# Fitting a minibinder to a DUF488 protein

The target is a DUF488 domain-containing protein from an uncultured bacterium. Its site mixes oily side chains with acids and lysines, so a binder faces the problem of covering nonpolar surface without stranding charges away from water. We start from a helical minibinder of 80 residues.

Target sequence: MLRSKCILSEKEESDWLRVSIMSRHTLKDWKTPDKRITPELYDSHLTEFAPLPAMVWKYYRDEIDFETYKAEYLEHLKENVKEKVIDLISLAMKIDITLLCIEESPEFCHRKILAEYAHELAQELMVGMKVEIR

Starting binder: QNRSDRKALYKLAVIIVLKIIKKMPNPSKREKRKRERYKKLAEKLLKKIEKGEEDDDSDEDYRALLEAIDYLADEMRRRQ

Predicted complex (target, then binder):
Amino acid sequence: MLRSKCILSEKEESDWLRVSIMSRHTLKDWKTPDKRITPELYDSHLTEFAPLPAMVWKYYRDEIDFETYKAEYLEHLKENVKEKVIDLISLAMKIDITLLCIEESPEFCHRKILAEYAHELAQELMVGMKVEIR
Amino acid sequence: QNRSDRKALYKLAVIIVLKIIKKMPNPSKREKRKRERYKKLAEKLLKKIEKGEEDDDSDEDYRALLEAIDYLADEMRRRQ
Repeated sequence: MLRSKCILSEKEESDWLRVSIMSRHTLKDWKTPDKRITPELYDSHLTEFAPLPAMVWKYYRDEIDFETYKAEYLEHLKENVKEKVIDLISLAMKIDITLLCIEESPEFCHRKILAEYAHELAQELMVGMKVEIR
Repeated sequence: QNRSDRKALYKLAVIIVLKIIKKMPNPSKREKRKRERYKKLAEKLLKKIEKGEEDDDSDEDYRALLEAIDYLADEMRRRQ
């Protein structure tokens, strides 16, 4: 099963494999460690599934809106990350994986975009992967 | 080049193998031998990752770990 949730939410045993897909574990300066993000919160940090820094920067500066950000991130996934997403799908059929980002709500977070893309790709591959987005 | 990207997936496979083994106590003698082989394979790949020395054999080791995860996950489900 593939899940997503806020990295700061209470850890649950059902999370099983906790994977941070944040572009950074720093404050907005990309240098100062965010003290809220400790090694105990995740099993692995995979920036390969995160939005590129330039994309994050454009969105945070209001240079692009969310729909443009989503389209750019989704294009990046399809062009550069697809094979790794297929591997992620294969792993999620064997064990439970929980993708972690900082945003409290999934509505405007890349964790939801990635989880939905992985679900659609699994359906195209005729694989019955279950998805839960928080 | 995909080499740095695959490094991240290699390590994820290593973490999964080691986590499953840790969660399943009291192996039979047969299970113990299989787990030890998979653990050694995972540790071999991890050493290469930590040194930045991944090669063509590393991709084969990664794929062998994916097969090990299939076996170990099935074993874990049978114990539940």

All structures and binding effects here come from computation, not experiment. Every replacement is in the binder, and each mutant is built on the running best, initially the starting design.

## Mutant 1

In what direction, if any, would L12N, K19E, A73V and R77E move binding?

Prediction: Sharply downward. No reliable bound structure emerges. In the starting design, binder L12 rests against target L17 and L46, and binder K19 pairs with target D43. A polar amide among leucines and an acid facing an acid are both plausible causes, though the other replacements may contribute.

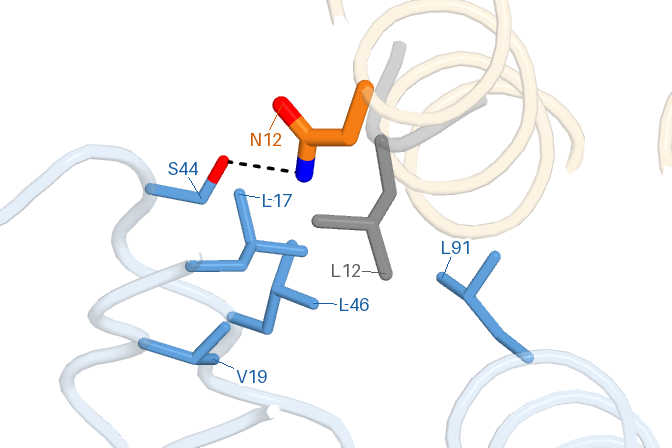
Binder L12N near target L17, V19 and L46, with the old side chain gray, the new one orange and target residues blue. Only one of the repeated predictions is pictured each time, with dashes for its possible hydrogen bonds; the description keeps to bonds found in a majority of the models.

## Mutant 2

Does the L12N, I15Y mutant lose or gain affinity relative to the running best?

Prediction: It loses a great deal. Again the model cannot place the binder with confidence. The recurrence of L12N suggests that the target's leucines need a nonpolar partner, but tyrosine might also crowd the spot where binder I15 meets target D43.

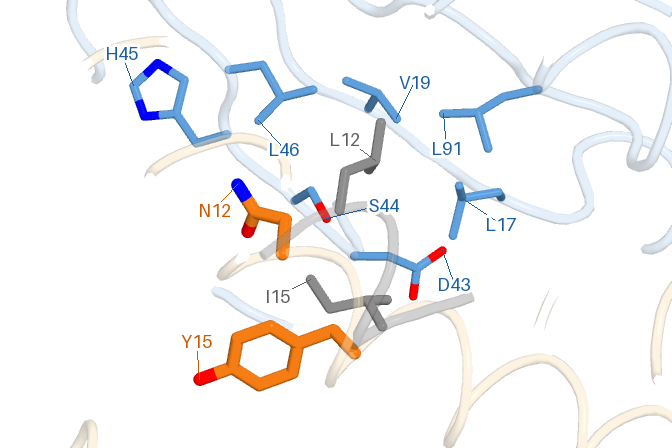
Binder L12N and I15Y near target L17, D43 and L46.

## Mutant 3

Is a colleague right that the L12M, A73Y mutant binds more poorly than the running best?

Prediction: Yes, much more poorly. Methionine keeps the leucine's contacts and reaches target L91, while tyrosine lies against target K94 as alanine does. However, the salt bridge from binder K19 to target D43 disappears, as does packing by binder A8 and I69. Either new side chain may disturb how the helices sit.

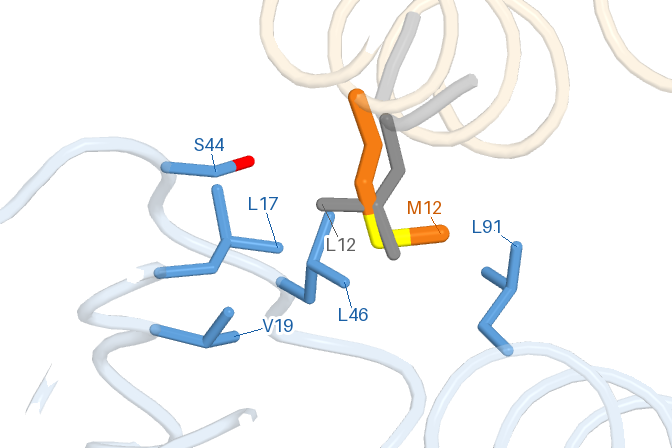
Binder L12M near target L17, L46 and L91.

## Mutant 4

Is the A8E, K19H mutant an improvement over the running best?

Prediction: No, a large step backward. Replacing alanine with glutamate adds a hydrogen bond to the backbone of target T47, but puts negative charge beside target E48. Histidine preserves the lysine's contacts with target W16 but not its salt bridge to target D43. Both replacements probably worsen the charge match.

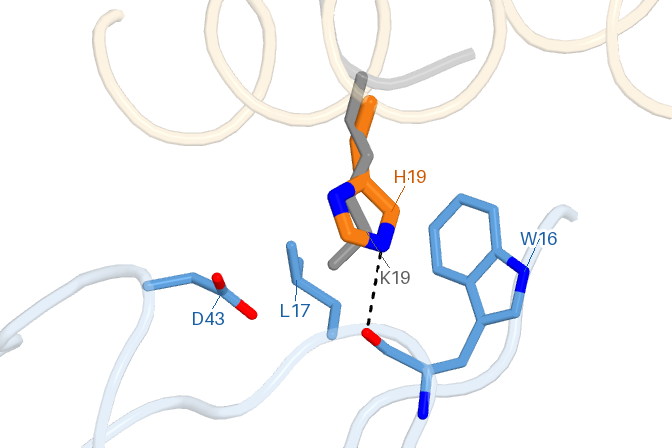
Binder K19H near target W16, L17 and D43.

## Mutant 5

Which way, if at all, would A8G and L9M move binding?

Prediction: Upward. Glycine trades alanine's packing on target E48 for a hydrogen bond from its backbone. Methionine retains the leucine's contacts with target F49 and K84 but leaves target D87. In helix 3, binder R63 now pairs with that aspartate, and binder L66 meets target L91. A smaller residue beside a more flexible one may let the helices settle better, though neither is tested alone. This mutant becomes the running best.

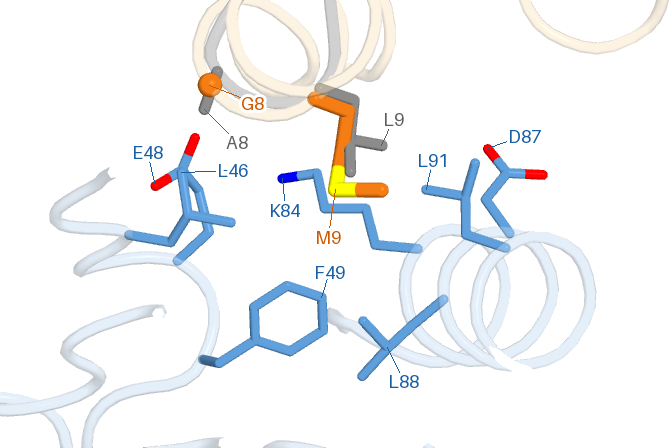
Binder L9M and A8G near target E48, F49, K84 and D87.

## Mutant 6

Does the L12A, K23E mutant gain or lose affinity against the running best?

Prediction: It loses heavily. Alanine gives up the leucine's contact with target L17 and only grazes target S44, probably leaving a gap. Glutamate hydrogen-bonds to target W16, where lysine packs. The recently gained contacts of binder R63 and L66 also vanish.

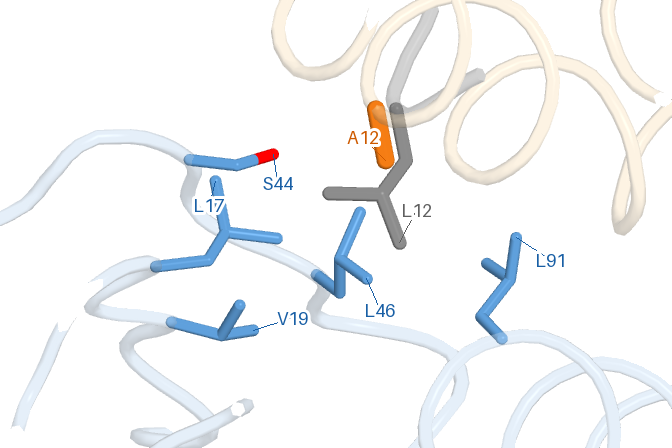
Binder L12A near target L17, S44 and L46.

## Mutant 7

Is it true that the I16R, R63N mutant binds more poorly than the running best?

Prediction: Yes, by a wide margin. No trustworthy complex is found. Binder I16 normally nestles among target L17, L91 and I95, where arginine's charge would likely be costly to bury. Asparagine at 63 also removes the positive partner of target D87.

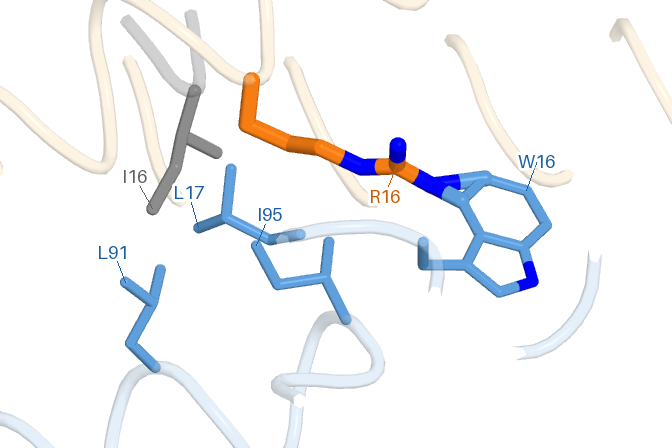
Binder I16R near target L17, L91 and I95.

## Mutant 8

Does the N2M, R6Y, G8N, A73E mutant improve on the running best?

Prediction: No, it is a step backward. Tyrosine exchanges arginine's salt bridges to target E83 and D87 for packing on target K84 and a hydrogen bond to that same D87. Asparagine touches target L46 and E48, while position 2 makes no lasting contact. Glutamate still meets target K94, but nearby binder I69, M76 and R77 lose contacts. That loosening may matter, though no single replacement can be blamed.

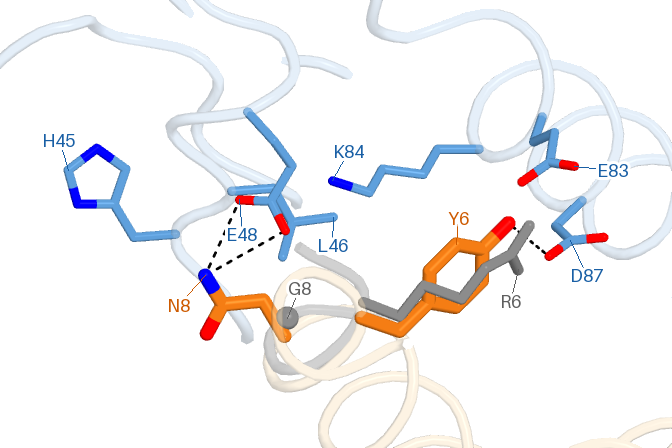
Binder R6Y and G8N near target L46, E48, E83, K84 and D87.

## Mutant 9

In what direction, if any, would D5Y and R63K shift binding?

Prediction: Downward. Position 5 keeps its backbone hydrogen bond to target K84, and tyrosine adds packing there and on target E83. Lysine, however, does not sustain arginine's salt bridge to target D87, perhaps because it is shorter and lacks the broad guanidinium group. Binder L66 also slips off target L91.

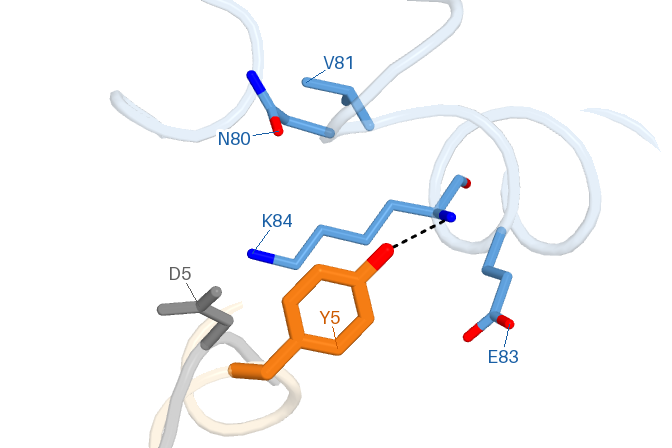
Binder D5Y near target E83 and K84.

## Mutant 10

Is affinity lost or gained with M9W, I15L, Y62N and R77W?

Prediction: Much is lost. Tryptophan at 9 still meets target F49 but shifts from target K84 toward D87 and L91. Asparagine drops tyrosine's hydrogen bond and packing with target D87, and binder R63 loses its salt bridge there too. Contacts at 15 and 77 change little, so disruption around that aspartate is a likely cause.

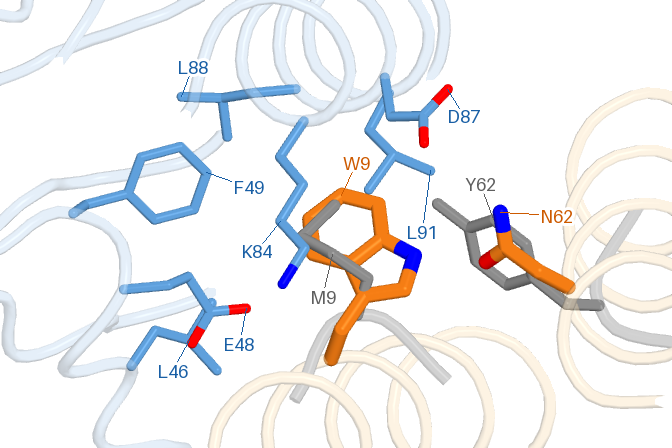
Binder M9W and Y62N near target F49, K84, D87 and L91.

## Mutant 11

Is a colleague correct that M9Q, I15S, I16W and A73E together weaken binding?

Prediction: Yes, greatly. Glutamine abandons methionine's contacts with target F49 and K84 for target D87. Tryptophan keeps target L17 and I95 but loses L91. Serine, like isoleucine before it, only brushes the target, and glutamate draws back from target K94. Poorer nonpolar fit at 9 and 16 could explain the decline.

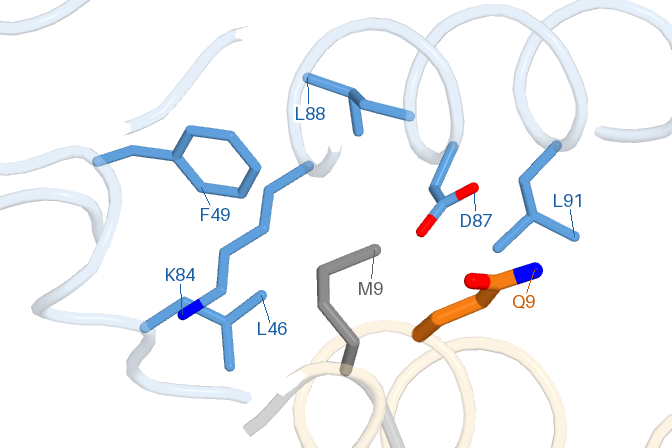
Binder M9Q near target F49, K84 and D87.

## Mutant 12

Is the Y62I, L66R mutant an advance on the running best?

Prediction: No, a major setback. Isoleucine has no hydroxyl to offer target D87 and loses touch with it. Arginine hydrogen-bonds to target S90 instead of covering target L91. Binder R63 and I69 also lose their holds on target D87 and L91, respectively. Both replacements seem chemically mismatched to the old partners.

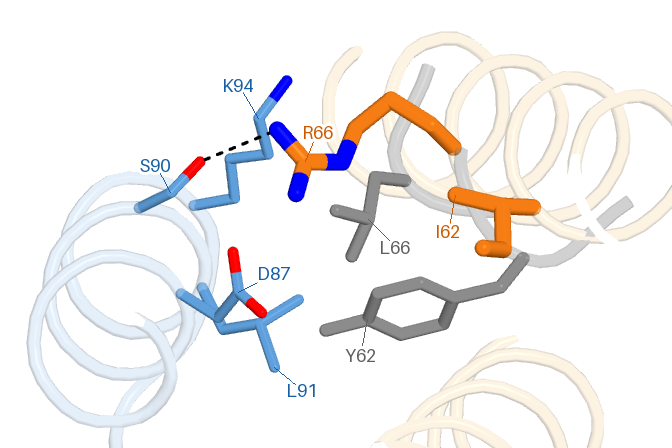
Binder L66R and Y62I near target D87, S90 and L91.

## Mutant 13

How, if at all, would R6Y, K7R, I20L and L66M move binding?

Prediction: Upward. Tyrosine gives up arginine's salt bridges and lies against target K84. Methionine keeps the leucine's contact with target L91 and extends to target D87. Position 7 still only skims target E48, and position 20 still rests on target W16. Added packing may be responsible, but R6Y also appears in the weaker mutant 8, so the credit belongs to the set. This mutant becomes the running best.

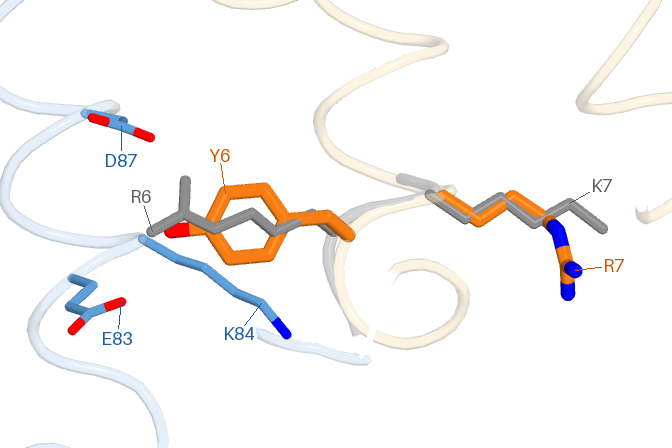
Binder R6Y and K7R near target E83, K84 and D87.

## Mutant 14

Does the D5N, Y6F, R63K, M76L mutant lose or gain affinity?

Prediction: It loses affinity. Asparagine and phenylalanine preserve the contacts with target K84. Lysine again fails to hold target D87, leucine loses methionine's contact with target W16, and binder Q1 no longer hydrogen-bonds to target E83. Even conservative replacements can apparently fall short of a partner.

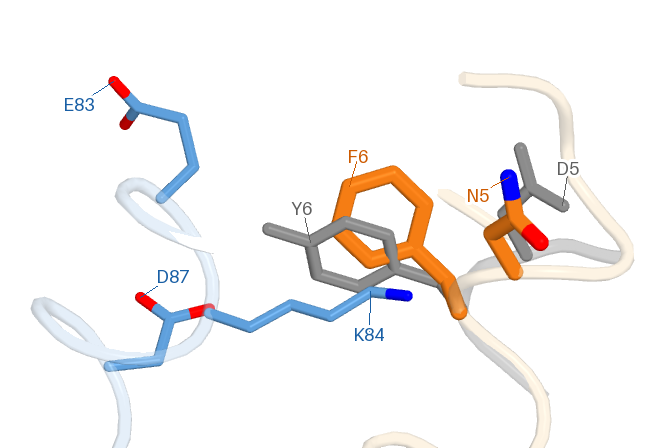
Binder Y6F and D5N near target E83, K84 and D87.

## Mutant 15

Is it true that the D5P, R79L mutant binds less well than the running best?

Prediction: Yes, it binds more weakly. Proline keeps the backbone hydrogen bond to target K84, and position 79 has no stable target contact before or after. Binder Q1 loses target E83, while binder D74 takes over from D70 in pairing with target K94. Proline may reshape the start of helix 1.

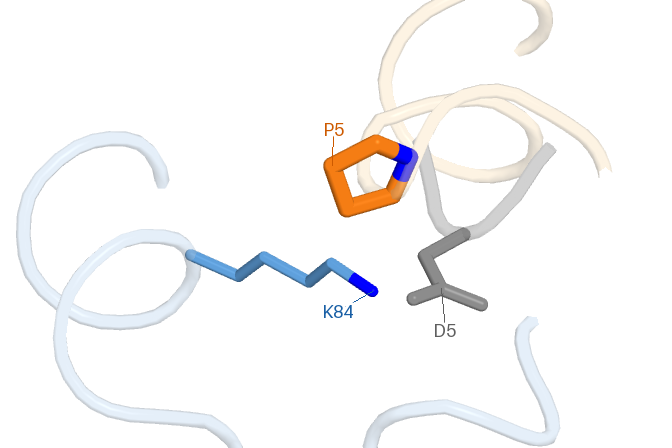
Binder D5P beside target K84.

## Mutant 16

Is the D5P, P27A mutant an improvement over the running best?

Prediction: No, it is a step backward. The backbone bond at position 5 survives, but binder Q1 again loses target E83, and binder Y6 leaves target K84. Position 27 lies in a loop with no lasting target contact. With different companions giving similar declines, D5P is the likelier cause.

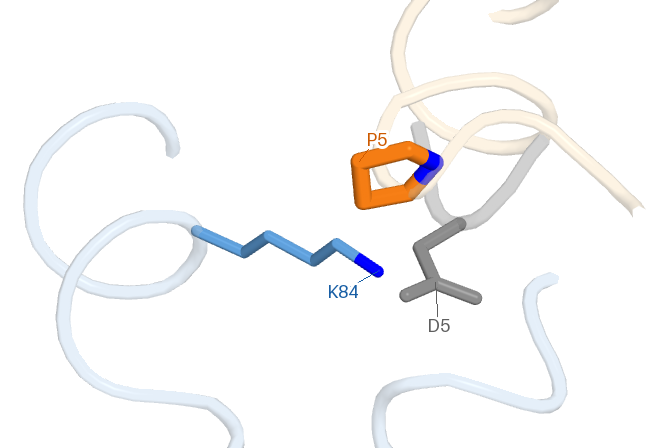
Binder D5P next to target K84.

## Mutant 17

In what direction, if any, would I15T, D61L, A64K and R77K move binding?

Prediction: Neither way; it stays about level. Threonine, like isoleucine, only brushes target L17, D43 and S44, and positions 61 and 64 remain uninvolved. Lysine loses arginine's hydrogen bond to the backbone of target K94. New salt bridges, from binder D5 to target K84 and binder D74 to target K94, may compensate. The running best is unchanged.

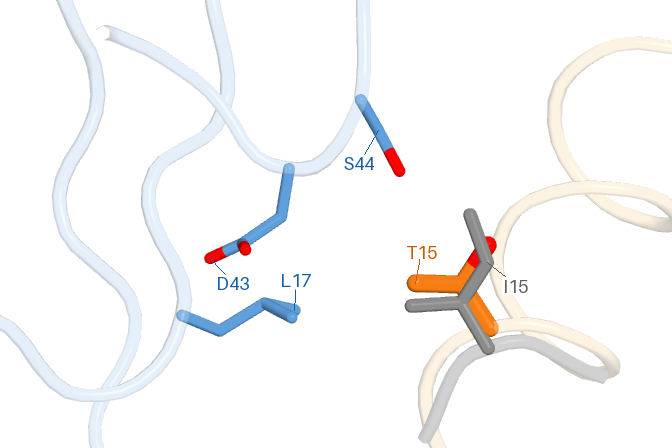
Binder I15T near target L17, D43 and S44.

## What this target wants from a binder

The best design overall is mutant 13, which carries R6Y, K7R, A8G, L9M, I20L and L66M. It has a confidently modelled interface and is predicted to bind far better than the starting design.

Final binder: QNRSDYRGMYKLAVIIVLKLIKKMPNPSKREKRKRERYKKLAEKLLKKIEKGEEDDDSDEDYRALMEAIDYLADEMRRRQ

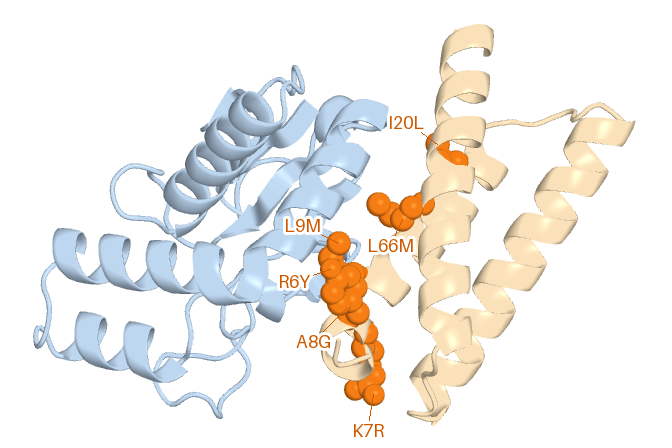
The final complex, with the target pale blue, the binder pale orange and side chains that differ from the start as orange spheres.

The predictions favor a nonpolar center of medium-sized side chains. Binder L12 and I16 cover target L17, L46, L91 and I95, while binder M9 meets target F49. Binder M66 and I69 close over target L91, and binder L20 and M76 rest on target W16.

Around that center, they favor specific polar partners: binder K19 for target D43, binder Y62 and R63 for target D87, and binder D70 for target K94. Glycine at 8 suits the spot by target E48, and aspartate at 5 with tyrosine at 6 suits target K84. Modest changes at binder positions 15, 61, 64 and 77 appear tolerable.

Since replacements always come in groups, each preference is an inference. The predictions argue against polar or charged residues at binder positions 9, 12, 16 and 66, tryptophan at 9 or 16, and any departure tried from leucine at 12. They also disfavor acids facing target D43 or E48, lysine in place of binder R63, and proline at binder position 5.